Engineer: The target is a helix-turn-helix domain protein from Planctomycetia: MVSVKEMAKILGVSPKTIYAMAEGEQIPFFRIGTGRGTLRFEVEEVKAALRQEAAGQGSSEPLKRAPSRHLS

The starting binder is an antibody Fv: VH: QVQLVQSGAEVKKPGASVKVSCKASGYTNTVGNLNWMRQAPGQGLEWMGWIKLNSGETKYADKFQGRVTFTLDTSISTAYMELSRLRSDDTAVYYCARRAFPTVGLAYWGQGTLVTVSS VL: DVVMTQSPLSLPVTLGQPASISCRSSQSLLTRYGNTFLHWYLQKPGQSPQLLIYKVSNRASGVPDRFSGSGSGTDFTLKISRVEAEDVGVYYCMQMSDSTRTFGQGTKLEIK

Co-folded model of the target and the binder:
Amino acid sequence: MVSVKEMAKILGVSPKTIYAMAEGEQIPFFRIGTGRGTLRFEVEEVKAALRQEAAGQGSSEPLKRAPSRHLS
Amino acid sequence: QVQLVQSGAEVKKPGASVKVSCKASGYTNTVGNLNWMRQAPGQGLEWMGWIKLNSGETKYADKFQGRVTFTLDTSISTAYMELSRLRSDDTAVYYCARRAFPTVGLAYWGQGTLVTVSS
Amino acid sequence: DVVMTQSPLSLPVTLGQPASISCRSSQSLLTRYGNTFLHWYLQKPGQSPQLLIYKVSNRASGVPDRFSGSGSGTDFTLKISRVEAEDVGVYYCMQMSDSTRTFGQGTKLEIK
């Protein structure tokens, strides 16, 4: 699992954008600690969620790979 | 499209427990939470809590803390809500609901499960 | 916890006339990351709630454009430009801007 700072670097966005996406339930995350806590991410789960969202919106970013499969 | 199908109506005596299931079908993912609500006859919607679909992390409304437990069985795409030490004012329709992309709001709702608590 | 207060609680409306429902929160729903998670639902008689508006002003899929939402901070409004018979039911606002969720008390819309 990676931190917000690491996830931001991987996606080429700001840490604030990662927090905004997490609180909007656009990407999966894990919370470590109490209250607002520290967020952690599984990189491949985040990428899979973003590929699914891009396909659903007709994103200008082409899907290069098949969407991730999930059991409900 | 996602469908949430809940278990059937239940009649319980005070002091018992009830376990309501919520099975997801259709295309879905593990992003976000499954929320549980209830609605007593003639009353408004009341949020009971959520379970995070990718981790099983839970948040319970203070009113239900200590009496409610949410669980997931991902092998059969099913969530459960168990409410213990039932009393007559727990008589309500219980709902599960979750988001649909691109909305954040609760776009998918189960059909509801009537739980009646009476002597 | 965030308290959500709706007004009016009962809203009789003549067919074809506009309707307006107010929702007020006990604290700002603007998050530190710029989201405002304020949603509107309609529960028609005998049905599960259905999402009408998400994030203040965005119509959910299939919702007619006679429904609109507006507001910021603590004050929010749902408007129906011309009420139709199918709009009968109870309208709820709901916040999701903290780790909890809170519904307003509901506004029962009836055709008079």
């Amino acid at each position: 699992m990676v931190s917000v700072k690491e996830m931001a670097k991987i996606l080429g966005v700001s840490p604030k954008t990662i927090y905004a996406m997490a609180e909007g339930e656009q990407i999966p995350f894990f919370r470590i600690g109490t209250g607002r806590g520290t967020l952690r991410f599984e990189v491949e789960e985040v990428k899979a969620a973003l590929r699914q969202e891009a396909a659903g919106q007709g994103s200008s970013e082409p899907l290069k790979r098949a969407p991730s499969r999930h059991l409900s | 499209q996602v469908q949430l199908v809940q278990s059937g109506a239940e009649v319980k005596k005070p002091g018992a427990s009830v376990k309501v299931s919520c099975k997801a079908s259709g295309y879905t993912n593990t992003v976000g939470n499954l929320n549980w609500m209830r609605q007593a006859p003639g009353q408004g919607l009341e949020w009971m809590g959520w379970i995070k679909l990718n981790s099983g992390e839970t948040k319970y409304a203070d009113k239900f803390q200590g009496r409610v437990t949410f669980t997931l069985d991902t092998s059969i795409s099913t969530a459960y809500m168990e409410l213990s030490r039932l009393r007559s004012d727990d008589t309500a329709v219980y709902y599960c609901a979750r988001r649909a992309f691109p909305t954040v709001g609760l776009a998918y709702w189960g059909q509801g499960t009537l739980v009646t608590v009476s002597s | 916890d965030v308290v959500m207060t709706q007004s009016p609680l009962s809203l009789p409306v003549t067919l074809g006339q506009p309707a307006s429902i107010s929702c007020r929160s006990s604290q700002s729903l603007l998050t530190r990351y710029g989201n405002t998670f304020l949603h509107w639902y309609l529960q028609k008689p005998g049905q599960s709630p259905q999402l009408l508006i998400y994030k203040v002003s965005n119509r959910a899929s299939g919702v007619p454009d006679r429904f609109s939402g507006s507001g910021s901070g603590t004050d929010f409004t749902l408007k129906i430009s011309r009420v139709e018979a199918e709009d009968v039911g109870v309208y709820y606002c709901m916040q999701m801007s903290d780790s909890t969720r809170t519904f307003g008390q509901g506004t029962k819309l009836e055709i008079k």

Where do they meet?

Analyst: Numbering each chain sequentially, the site centres on target Glu23 through Phe30. VL CDR-L1 covers target Tyr19, Ala20, Glu23 and Gly24. VH Asn33, VH Arg99 and VL Arg101 surround target Glu25, and the VH loops also reach target Gln52, Glu53 and Gln57. Every structure and outcome here is computed rather than measured.

Engineer: Would VL Y33E with VL F37N be a gain or a loss for binding?

Analyst: A large predicted loss. In CDR-L1, Tyr33 lies against target Tyr19, Ala20 and Glu23, and Phe37 against target Glu23 and Gly24. The variant has no reliable pose. Losing aromatic surface and putting an acid near target Glu23 may both hurt.

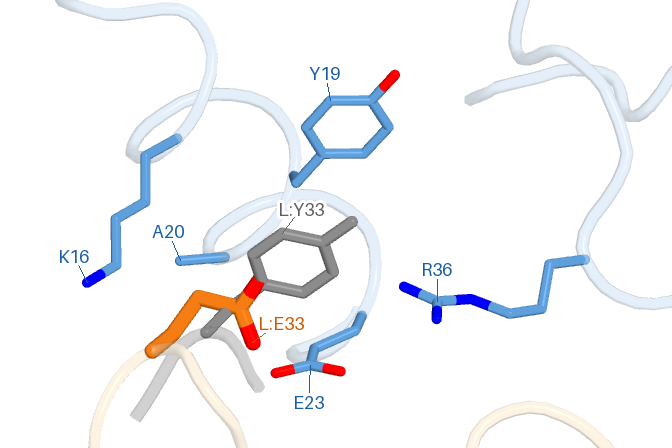
VL Y33E overlaid on the parent's pose, with the old side chain gray, the new one orange, and target residues including Tyr19, Ala20 and Glu23 blue. The close-ups each come from a single predicted structure, whose polar contacts are dashed; the description keeps to bonds found in a majority of the models.

Engineer: Claim: VH R99D with VL R32K binds better than the parent. Agree or disagree?

Analyst: Disagree; it is predicted to bind worse. Arg99 in CDR-H3 touches target Glu25 and hydrogen-bonds to its backbone, while VL Arg32 sits near target Arg36. The variant cannot be placed confidently. Aspartate may repel Glu25, but this step does not separate the replacements.

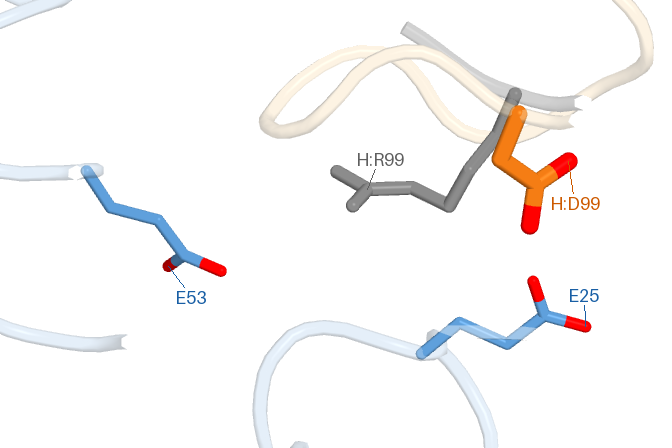
VH R99D overlaid on the parent's pose, with target Glu25 and Glu53.

Engineer: Would VH A100Q with VH F101W bind any differently?

Analyst: Yes, more strongly in the prediction, so both carry forward. In CDR-H3, Gln100 grazes target Ser59 and Ser60, where alanine has no steady contact. Phe101 rests against target Glu53 and Gln57; Trp101 rests against Glu53 and hydrogen-bonds to it. The pose shifts, with VH Asn54 gaining a bond to target Glu45 and VH Asn33 losing one to target Glu25, so the credit is hard to assign.

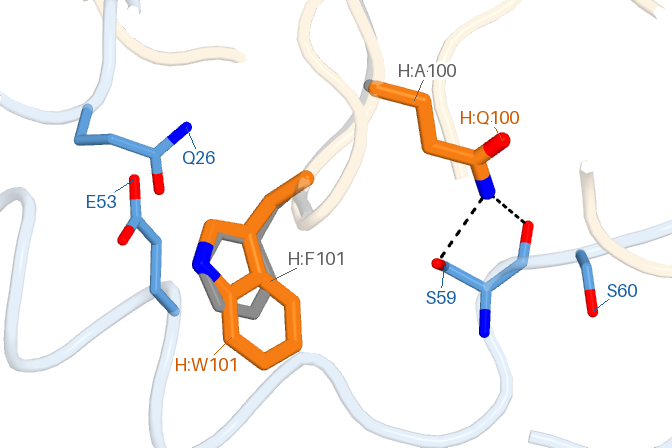
VH A100Q and F101W with target Gln26, Glu53, Ser59 and Ser60, the old binder overlaid on the new pose.

Engineer: Is VH W101R a favourable change?

Analyst: It is predicted to be neutral, so tryptophan stays. Arginine still touches target Glu53, but also meets target Gln52 and hydrogen-bonds to that backbone instead. VH Asn54 loses its bond to target Glu45. The exchanges may roughly cancel.

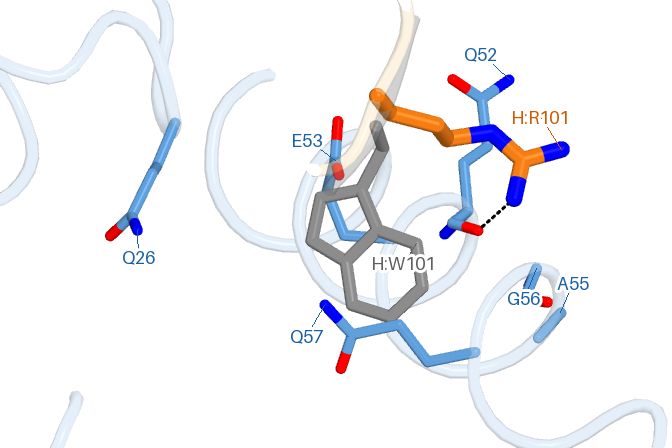
VH W101R with target Gln26, Gln52, Glu53 and Gln57.

Engineer: Your verdict on VH N33S: a help, a hindrance, or neither?

Analyst: A predicted help, and the new parent. This CDR-H1 residue keeps its backbone hydrogen bond to target Glu25 and adds one from its hydroxyl. VH Lys52 gains a salt bridge to Glu25 but leaves target Phe29, and VH Arg99 loses a bridge to target Glu53. The smaller side chain may let Glu25 settle in better.

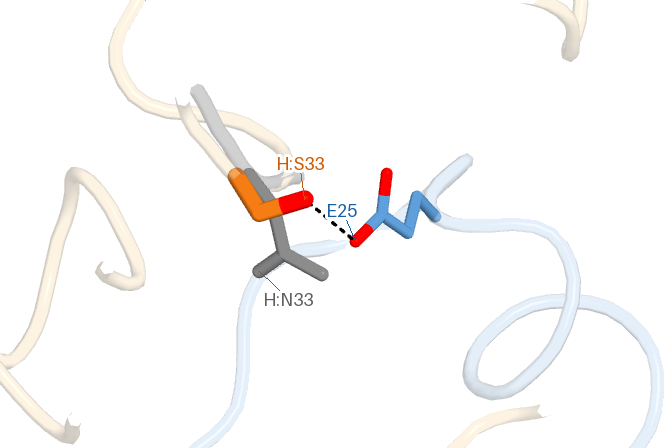
VH N33S with target Glu25.

Engineer: Would VH Y27L be a gain or a loss?

Analyst: A computed loss. Tyr27 in CDR-H1 leans on target Gln52, while leucine makes no steady contact, perhaps for lack of reach. In the shifted pose, VH Asn29 gains a bond to target Glu53, but VL Asn35 loses its packing against target Glu23.

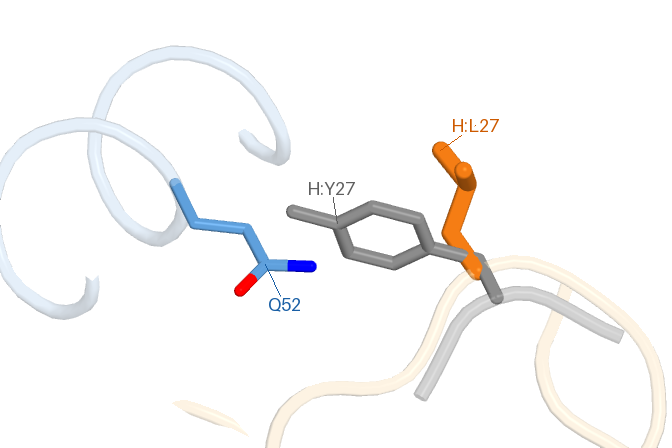
VH Y27L with target Gln52.

Engineer: Claim: VH G32H improves on the parent. Agree or disagree?

Analyst: Disagree; its predicted binding is far worse. Gly32 in CDR-H1 only brushes target Glu25, and the histidine variant has no dependable pose. The loop may lack room for a ring, or need glycine's backbone freedom.

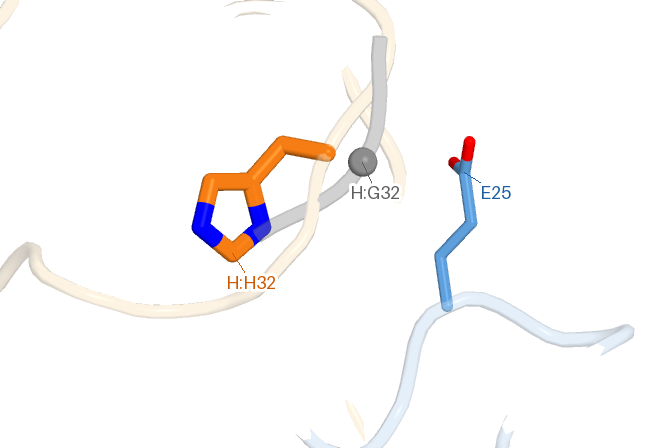
VH G32H with target Glu25.

Engineer: Would VH K52N, VH R99H and VL N35L together change binding?

Analyst: Yes, it is expected to be far weaker. In the parent, VH Lys52 and Arg99 hold target Glu25, and VL Asn35 hydrogen-bonds to target Glu23. No trustworthy pose emerges for the variant. Depriving these acids of charged and polar partners is a plausible cause, though no single replacement can be blamed.

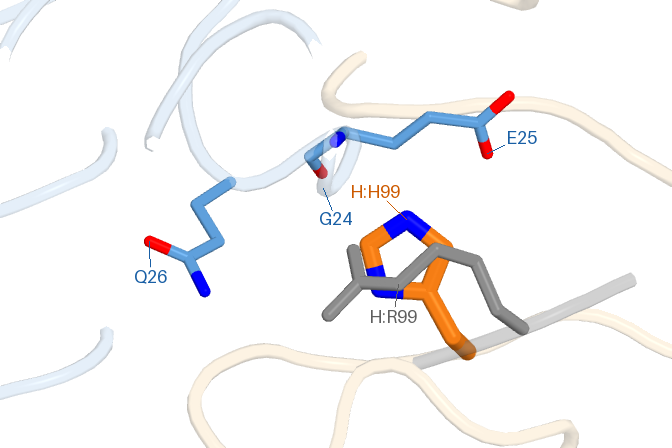
VH R99H with target Gly24, Glu25 and Gln26.

Engineer: Is VH T58I favourable?

Analyst: Yes, it is predicted to be favourable, and it joins the parent. Neither threonine nor isoleucine at this CDR-H2 position steadily touches the target. The pose shifts, but the contacts do not explain the gain.

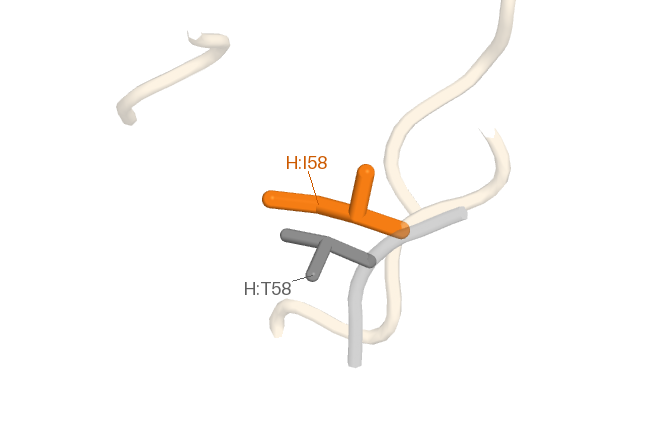
VH T58I, with no target residue close enough to draw.

Engineer: Is VH Q100Y a help, a hindrance, or neither?

Analyst: A predicted hindrance. VH Gln100 now just skims target Gln57, whereas tyrosine lies against target Arg65 in an altered pose. Accommodating the ring may cost more than that contact returns.

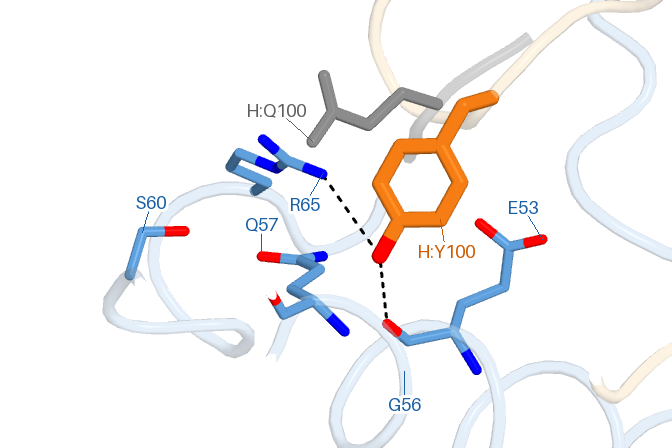
VH Q100Y with target Glu53, Gln57 and Arg65.

Engineer: Would VH Y27R, VH N29Q and VL N35R be a gain or a loss?

Analyst: A large modelled loss. In this parent, VH Tyr27 has no steady contact, and VH Asn29 lightly touches target Ala49, Gln52 and Glu53. VL Asn35 hydrogen-bonds to target Glu23 and the Ala20 backbone. That makes N35R a suspect, but it is not isolated, and the variant's pose is uncertain.

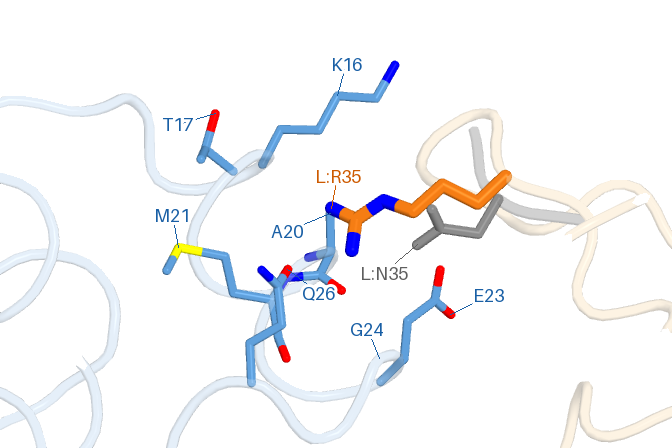
VL N35R overlaid on the parent's pose, with target Ala20, Glu23 and Gly24.

Engineer: Claim: VH N54I makes a better binder. Agree or disagree?

Analyst: Disagree; it is computed to bind far worse. Asn54 in CDR-H2 touches target Pro28 and hydrogen-bonds to the target Phe29 backbone. Isoleucine contacts target Pro28 and Phe30 but cannot make that bond, which probably matters more than added hydrophobic surface.

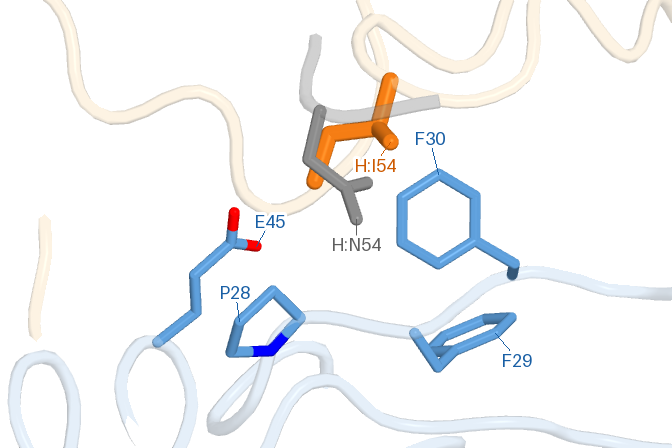
VH N54I with target Pro28, Phe29, Phe30 and Glu45.

Engineer: Would VH P102G bind any differently from the parent?

Analyst: No, essentially no differently in the prediction, so proline stays. Pro102 in CDR-H3 has no steady contact, while glycine's backbone hydrogen-bonds to target Glu53. VH Trp101 loses its packing against target Gln26, possibly offsetting that bond.

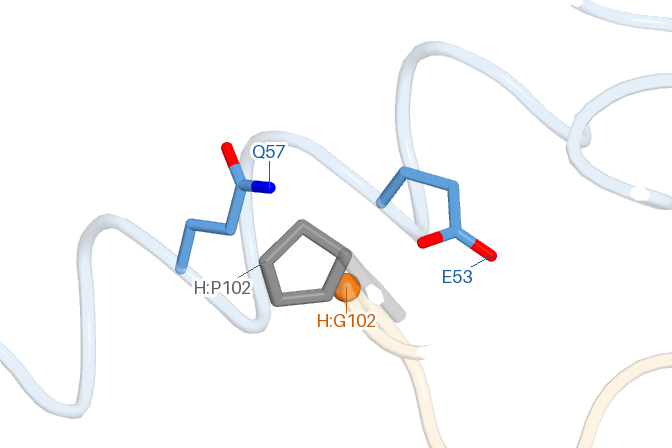
VH P102G with target Glu53 and Gln57.

Engineer: Is VL Y33W favourable?

Analyst: No, it is predicted to be unfavourable. Tryptophan keeps tyrosine's contacts with target Tyr19, Ala20 and Glu23 and adds target Lys16, so the contacts alone do not explain the loss. The pose shifts, and the larger ring may fit less well.

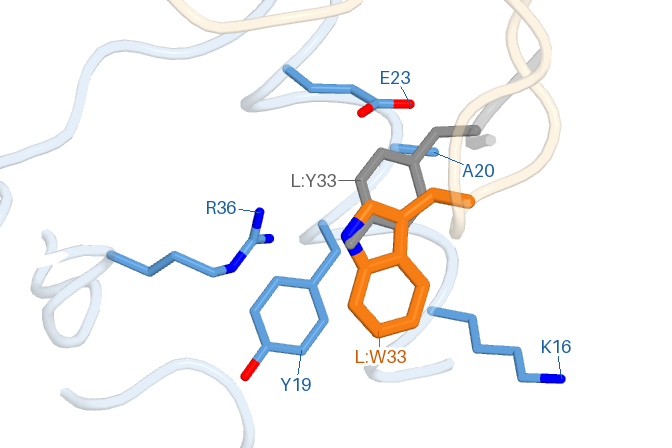
VL Y33W with target Lys16, Tyr19, Ala20 and Glu23.

Engineer: Your verdict on VH K52R, P102G and V104Y together: a help, a hindrance, or neither?

Analyst: A predicted help, and all three are kept. VH Arg52 retains lysine's salt bridge to target Glu25 and reaches target Phe29, though it nears the like-charged target Arg31. The VH Gly102 backbone hydrogen-bonds to target Gln26, and VH Tyr104 covers Gln26 as well as target Gly24, which valine already touches. As the pose shifts, VH Arg99 and Trp101 gain bonds to the target backbone at Gly24 and Gln26, respectively. P102G alone is neutral, so the gain seems to need at least one of its companions.

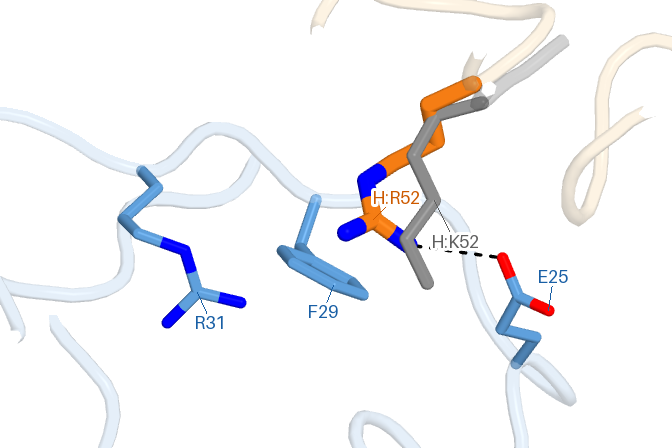
VH K52R with target Glu25, Phe29 and Arg31.

Engineer: Which design is best overall?

Analyst: The one carrying VH N33S, K52R, T58I, A100Q, F101W, P102G and V104Y, with VL unchanged: VH: QVQLVQSGAEVKKPGASVKVSCKASGYTNTVGSLNWMRQAPGQGLEWMGWIRLNSGEIKYADKFQGRVTFTLDTSISTAYMELSRLRSDDTAVYYCARRQWGTYGLAYWGQGTLVTVSS VL: DVVMTQSPLSLPVTLGQPASISCRSSQSLLTRYGNTFLHWYLQKPGQSPQLLIYKVSNRASGVPDRFSGSGSGTDFTLKISRVEAEDVGVYYCMQMSDSTRTFGQGTKLEIK

It is predicted to bind far better than the start, with moderate confidence in the modelled interface.

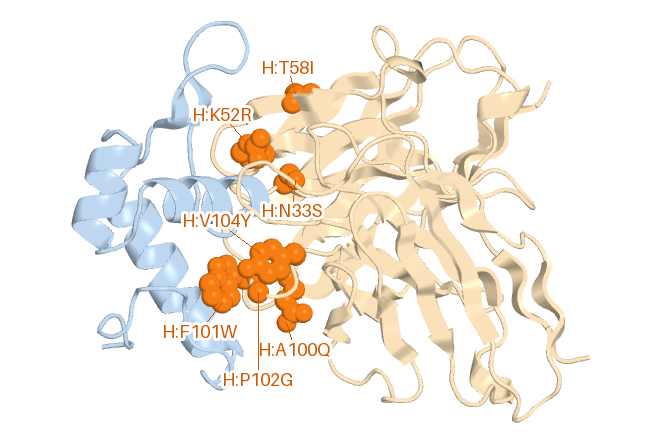
The whole final complex, with the target pale blue, the binder pale orange and side chains that differ from the start as orange spheres.

Engineer: What does this target want from a binder?

Analyst: The predictions favour surrounding target Glu25 with positive charges, from VH Arg52, VH Arg99 and VL Arg101, plus a small hydrogen-bond donor, VH Ser33. Around target Glu23, they favour keeping polar VL Thr31 and Asn35 beside aromatic VL Tyr33 and Phe37. VH Asn54 supplies the amide that suits the target Phe29 backbone. VH Trp101, Gly102 and Tyr104 engage target Gln26 as a group, although arginine does about as well as tryptophan in an earlier parent.

They disfavour histidine at VH 32, leucine at VH 27, isoleucine at VH 54, and combinations that strip the partners of target Glu23 or Glu25. Extra bulk also deserves caution: VL Trp33 and VH Tyr100 each reach a new target residue, yet both weaken predicted binding.